Mutating a helical minibinder against eIF5A

The target was eukaryotic translation initiation factor 5A (eIF5A) from Cryptophyceae. Its binding site was a patch of β-strands and adjoining loops, where lysines and acidic residues accompanied a few hydrophobic side chains. The binder was a 92-residue helical protein.

Target sequence: MSSDDDYDAADSGAADCTPIEAGAARKGGFLVIKGQPCKIVDVSKAKVGKHGAAKCHFVGIDIFTSKKYEAICPASAQLSEPIVTRAEYQLCDISEDGFLSLMTKDGDMRDDLKLPEDETISKKLQERFDAGTDTLVTVLIAMGKEQVIDMKDMAN

Starting binder: GEDNLEYFINLLKKLEEADNPQDRMIVLLLIMIQIIQMMQEILEEIYEEIMEANGGDDPEAERIYDELDDEFGEIMDELFDMIQQIIDEQNQ

The predicted pose of the binder on its target:
């Protein structure tokens, strides 16, 4: 049982996941596979005889790490669909320690996120900040994790 | 597009694109599963035509259909078990 660990992870929001039947999961949707929030990139379904339960084979890509995960389960299995949200922030500062100062549309500030481990994104963020380019960042949020995954110029 | 043929062609493309033996084997097993699924659909169509021709009552046709369907199901279970074994070896 990992209920104590689940308790800590579950306190990150109103609900981390919603229940979903395996047979209802579709390519392009989200699914928890091996405990990780994944985007479904492939689904195979087959009925195993007229008396057997249908089975599903899923291939998913972890939305934070890009690692591939696979699972086979009955179509009637109760699985978890992670709640995946995005938030946009204005990039205001990057500290020497690599922490980001981010501002919401309402003017509220946060400074608890670091530059992502993806060097391509982190280098682009640093270059834009050094050049004085007004930048919006997109933060992906799921299952108690948050990470900057994209950026763009502020329009106007 | 939701045709069995389109899905089968996509599996063939994945087989060509697989870059390691384990992924290639999983795709091969999925192809075998798809072939069995298509055979089950043909069997069901033949059974329905026989039943329609005989007024909806042919116990011998029903028995044969049930036996073949059970055999296809057992083969499908074995193929899924083989995929599961490969997944267990890769993910851990």
């Amino acid at each position: 049982m990992s209920s104590d660990d689940d308790y800590d992870a579950a306190d990150s929001g109103a609900a981390d996941c919603t229940p979903i039947e395996a047979g209802a999961a579709r390519k392009g949707g989200f699914l928890v596979i091996k405990g990780q929030p994944c985007k479904i990139v492939d689904v195979s379904k087959a009925k195993v005889g007229k008396h057997g339960a249908a089975k599903c084979h899923f291939v998913g890509i972890d939305i934070f790490t890009s690692k591939k995960y696979e699972a086979i389960c009955p179509a009637s299995a109760q699985l978890s669909e992670p709640i995946v949200t995005r938030a946009e922030y204005q990039l205001c500062d990057i500290s020497e320690d690599g922490f980001l100062s981010l501002m919401t549309k309402d003017g509220d500030m946060r400074d608890d996120l670091k530059l992502p481990e993806d060097e391509t994104i982190s280098k682009k963020l640093q270059e834009r900040f050094d050049a004085g380019t007004d930048t919006l960042v997109t933060v992906l949020i799921a299952m108690g994790k948050e990470q900057v995954i994209d950026m763009k110029d502020m329009a106007n | 597009g939701e045709d069995n043929l389109e899905y089968f062609i996509n599996l063939l493309k994945k087989l060509e694109e697989a870059d390691n033996p384990q992924d290639r084997m999983i795709v091969l097993l999925l192809i075998m599963i798809q072939i069995i699924q298509m055979m089950q659909e043909i069997l069901e169509e033949i059974y329905e035509e026989i039943m329609e021709a005989n007024g909806g009552d042919d116990p011998e046709a029903e028995r044969i259909y049930d036996e073949l369907d059970d055999e296809f199901g057992e083969i499908m279970d074995e193929l899924f078990d083989m995929i599961q074994q490969i997944i267990d070896e890769q993910n851990q």

All structures and outcomes here were computed, and none was tested experimentally. Every mutation was made in the binder, and each trial was built on and compared with the running best.

1. With M25Q and Q40M, predicted binding held about level, and the starting design was kept. Position 25 in helix 2 had no steady contact either way. Further along, Q40 had grazed target K47 and G49; methionine settled against G49, while binder F80 lost contact with target V48.

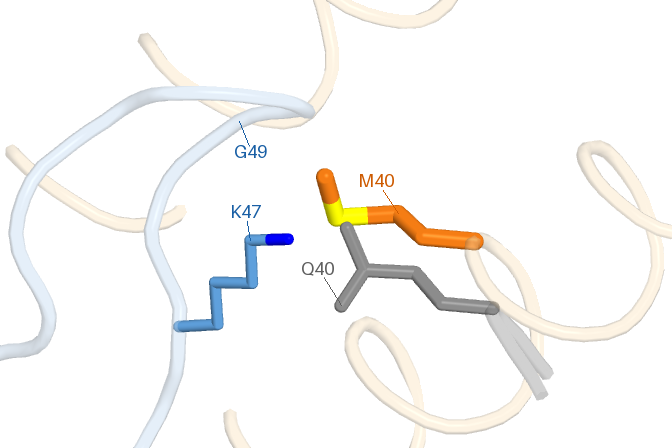
Q40M near target K47 and G49, with the old side chain gray, the new one orange and target residues blue. Each close-up shows one of several predicted models, with close polar atoms joined by dashes; the description keeps to bonds found in a majority of the models.

2. As a result of Q37Y and F80S, predicted affinity fell sharply. Q37 in helix 2 had touched target A46 and hydrogen-bonded to the K47 backbone, while F80 in helix 3 had covered target A46, V48, K55 and I72. The variant could not be placed reliably. Serine probably left that largely nonpolar patch bare, though the tyrosine may also have interfered.

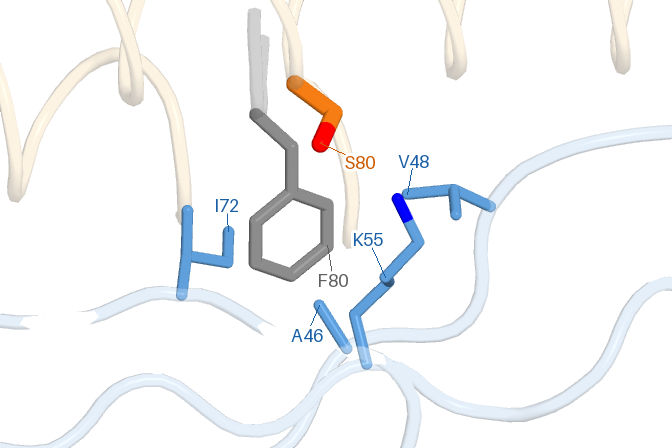
F80S beside target A46, V48, K55 and I72.

3. Under I33Y and M76Y, the modelled interaction was strongly disfavoured. I33 in helix 2 had brushed target A46, and M76 in helix 3 had rested on A46 and V48. No convincing complex emerged, perhaps because the rigid rings needed more room than this region offered.

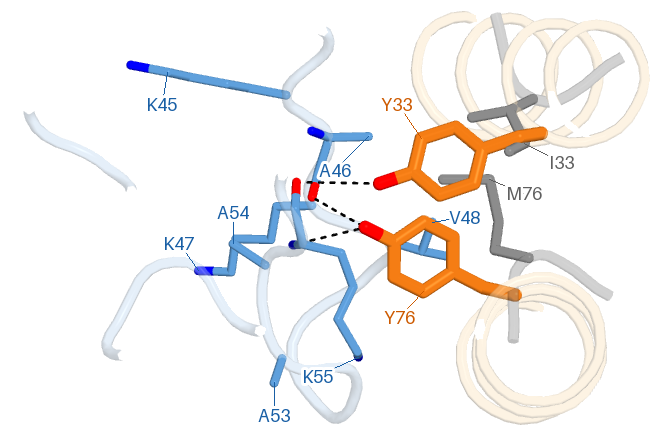
M76Y and I33Y around target A46, K47 and V48.

4. Predicted binding improved with K14M and N91H, making this the running best. In helix 1, K14's salt bridge to target D42 gave way to methionine packing against the same residue. In helix 3, position 91 lost a faint contact with target K34. Elsewhere, binder Y7 gained a hydrogen bond to D42, and binder Q37 switched from the backbone of target K47 to that of K45. Binder D69 left target G49 and paired with K47, while binder D66 lost its salt bridge to target K50. The gain may have come from this rearrangement, but neither mutation was isolated.

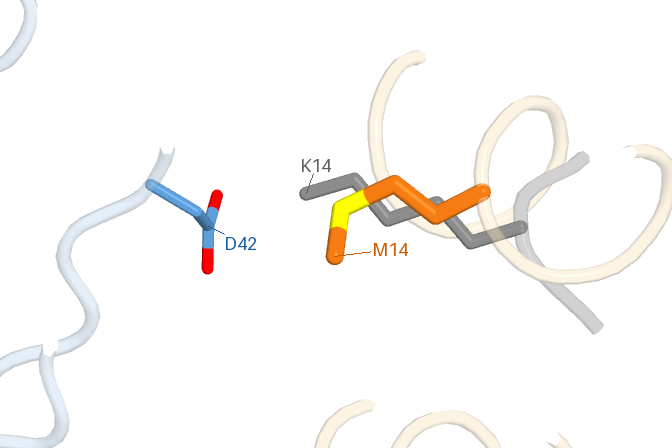
K14M beside target D42.

5. With F80S and Q90Y, computed affinity decreased steeply. Q90 in helix 3 had only skimmed target E70, whereas F80 had spanned the patch from target V48 to I72. There was no dependable structure to inspect, but removal of the phenyl ring seemed the likelier cause.

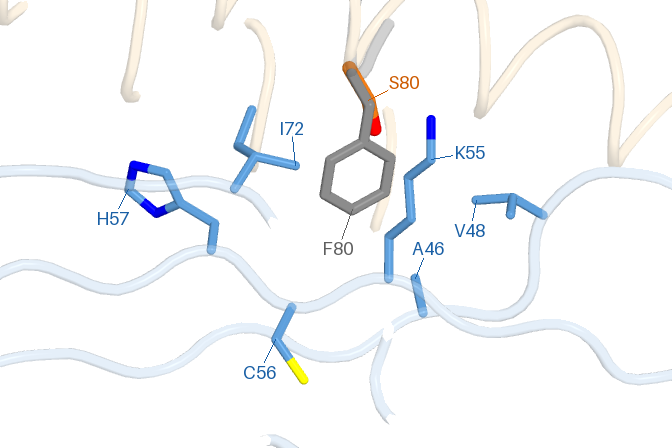
F80S laid onto the earlier design's pose, near target A46, V48, K55 and I72.

6. Under F80V and Q90S, interaction was predicted to be heavily disfavoured. The same contacts were at stake, and again the binder's placement was uncertain. Valine is hydrophobic but short and β-branched, so it may have both underfilled the patch and suited the helix poorly.

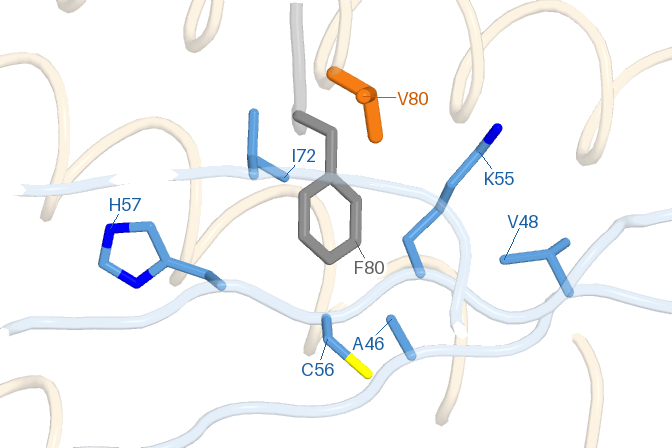
F80V among target A46, V48, K55 and I72.

7. Modelled binding with I26Q and I87E became far worse. I26 in helix 2 had lightly touched target H57 and E70, and I87 in helix 3 had lain against E70 and I72. No reliable binding mode was found. A glutamate at 87 would plausibly sacrifice nonpolar packing while bringing like charge close to E70.

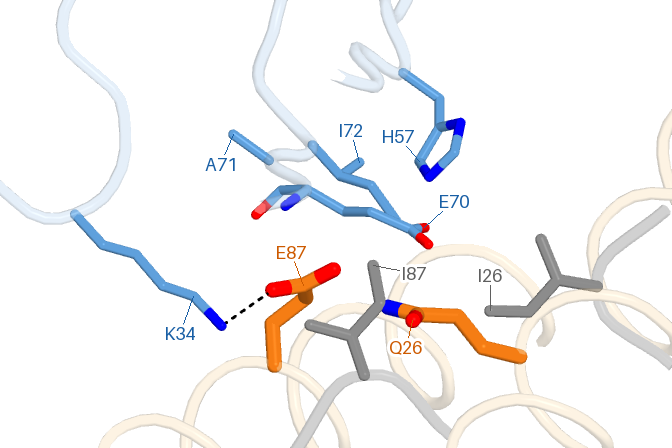
I87E and I26Q near target H57, E70 and I72.

8. As a result of G73W and Q84V, both in helix 3, expected affinity dropped greatly. G73 had made a backbone-to-backbone hydrogen bond with target G49, while Q84 had scarcely reached target I72. The variant gave no trustworthy complex. Glycine lets backbones approach closely, and tryptophan probably obstructed the target loop.

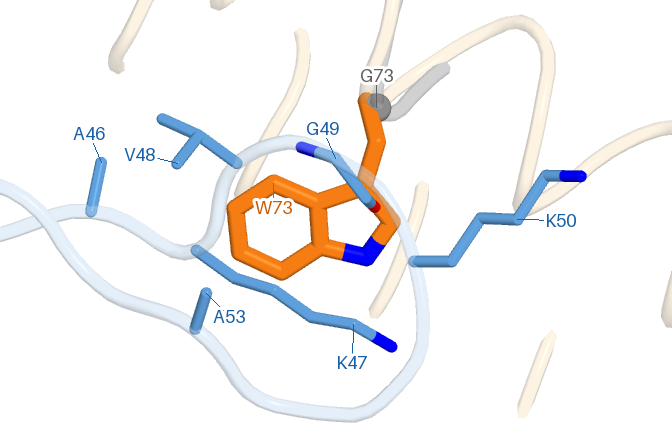
G73W laid onto the earlier design's pose, near target V48, G49 and K50.

9. Under Y7L and D69S, the predicted interaction was disfavoured. Y7 in helix 1 had hydrogen-bonded to target D42 and S44; leucine, which has no hydroxyl, merely grazed S44. In helix 3, serine replaced D69's salt bridge to target K47 with packing against K50. Binder D66 regained its bridge to K50, apparently without compensating, and binder G73 lost its bond to target G49.

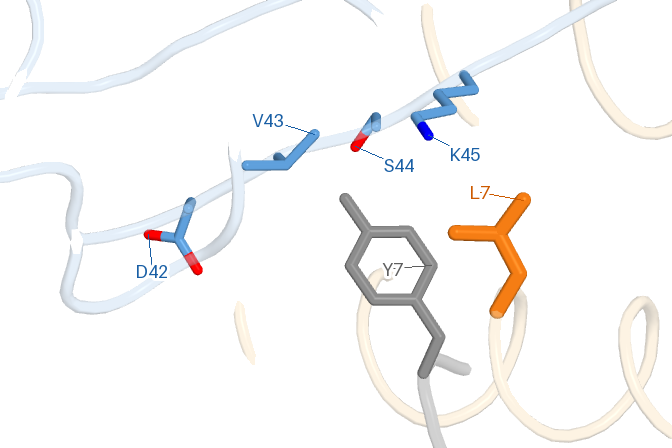
Y7L beside target D42, V43, S44 and K45.

10. Computed binding worsened with Y7K and D23S. Lysine gave up the tyrosine's hydrogen bonds and just reached target K45, a residue of like charge. In helix 2, D23's salt bridge to target K68 became a serine hydrogen bond. Removing the charge near target E70 might have eased repulsion, but any relief seemed too small to offset the losses.

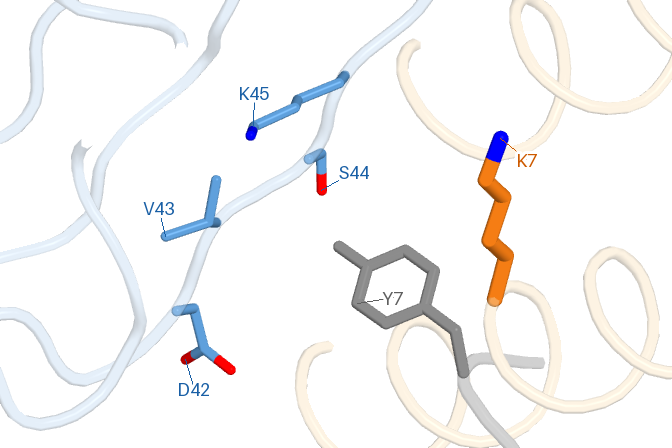
Y7K alongside target D42, S44 and K45.

11. Following G73T and D77F, predicted affinity decreased severely. Threonine touched target G49 but lacked glycine's backbone hydrogen bond. One turn along helix 3, phenylalanine lay against target V48 and K55 in place of D77's salt bridge to K55. Binder Y7 also lost its bond to target D42. The new packing appeared to be a poor substitute for these polar contacts.

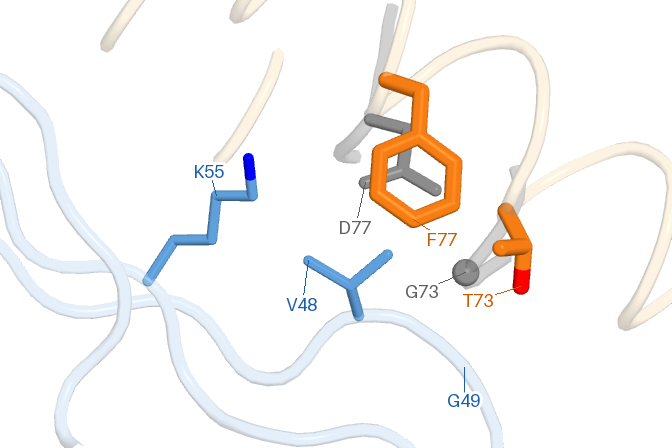
D77F and G73T near target V48, G49 and K55.

12. Under D77S and D81E, the computed interaction was disfavoured. Serine lost the salt bridge to target K55 and only brushed V48. Nearby in helix 3, D81 had been marginally in contact with K55, and glutamate made no lasting contact. Leaving that lysine without its acidic partner was a likely cost.

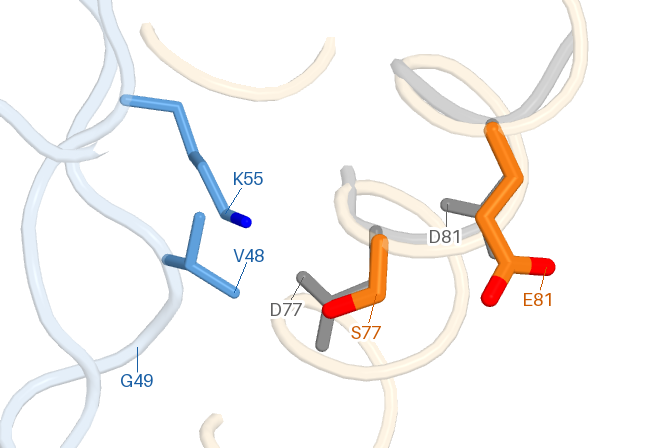
D77S and D81E around target V48, G49 and K55.

13. With Q37N and M76V, modelled binding improved, and both mutations joined the running best. The shorter asparagine gave up packing on target A46 and the backbone bond to K45, which it now just touched. Valine kept methionine's contact with target V48, and binder Y7 gained a hydrogen bond to the backbone of target V43. Smaller side chains may have let the helices seat better, though the contacts did not fully explain the gain.

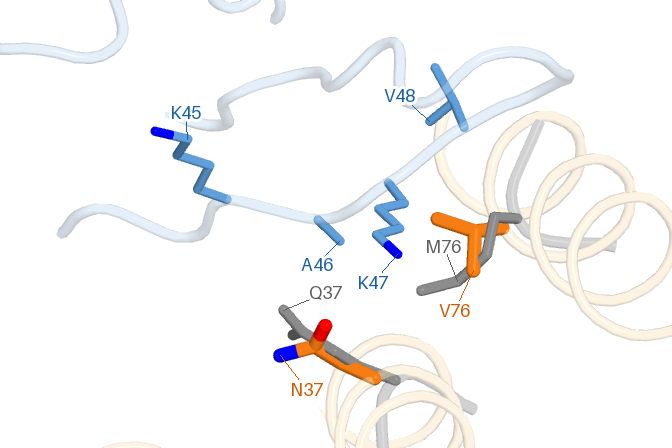
M76V and Q37N beside target K45, A46, K47 and V48.

14. After L28I and Q90M, expected affinity was about the same, and neither mutation was carried forward. Position 28 in helix 2 had no steady contact before or after, and methionine at 90 skimmed target E70 much as glutamine had.

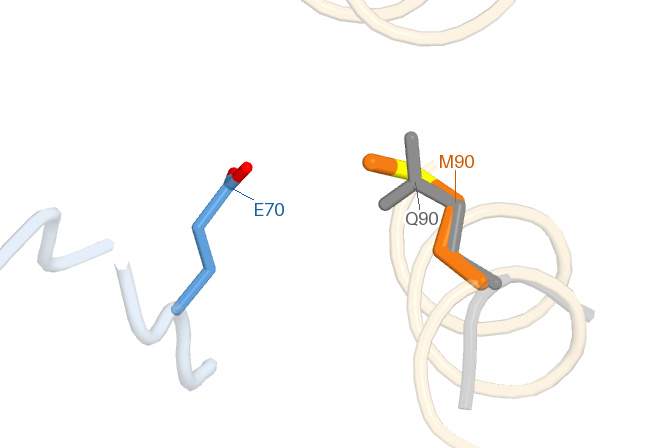
Q90M beside target E70.

15. Under D70E and F80L, the predicted interaction was strongly disfavoured. D70 in helix 3 had rested against target K50, a contact that glutamate lost. Leucine at 80 kept target A46, K55 and I72 but missed V48. Binder N37 gained a bond to the target K47 backbone, while binder Y7 lost its hold on target D42 and V43. These conservative substitutions seemed to have shifted the binder on the strands.

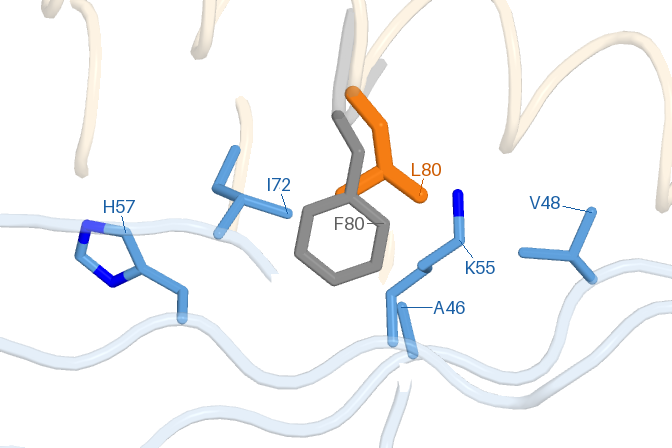
F80L among target A46, V48, K55 and I72.

The best design overall came from trial 13. It carried K14M, Q37N, M76V and N91H, and was predicted to bind far better than the start.

Final binder: GEDNLEYFINLLKMLEEADNPQDRMIVLLLIMIQIINMMQEILEEIYEEIMEANGGDDPEAERIYDELDDEFGEIVDELFDMIQQIIDEQHQ

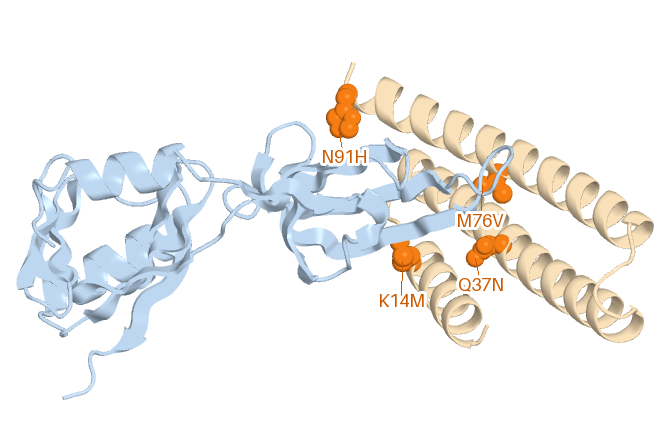
The final complex, with the target pale blue, the binder pale orange and side chains that differ from the start as orange spheres.

The predictions favoured a hydrophobic centre, with binder F80 across target A46, V48, K55 and I72. Around it, binder V76 met target V48, L30 met H57, and I83 and I87 met I72. Every variant with serine, valine or leucine at 80 fared far worse, which argued for phenylalanine, although each carried a second mutation. Nearby, compact residues were preferred: glycine at 73, and asparagine at 37 together with valine at 76.

Around that centre, the models favoured matched polar groups: tyrosine at 7 to hydrogen-bond with target D42, V43 and S44, and aspartates at 23, 69 and 77 to pair with target K68, K47 and K55, respectively. Not every salt bridge was needed, since methionine served at 14 alongside H91. As far as paired mutations could show, the things to avoid were bulky rings at 33, 37 or 76, a larger residue at 73, an acid at 87 facing target E70, and the loss of binder Y7, D77 or F80.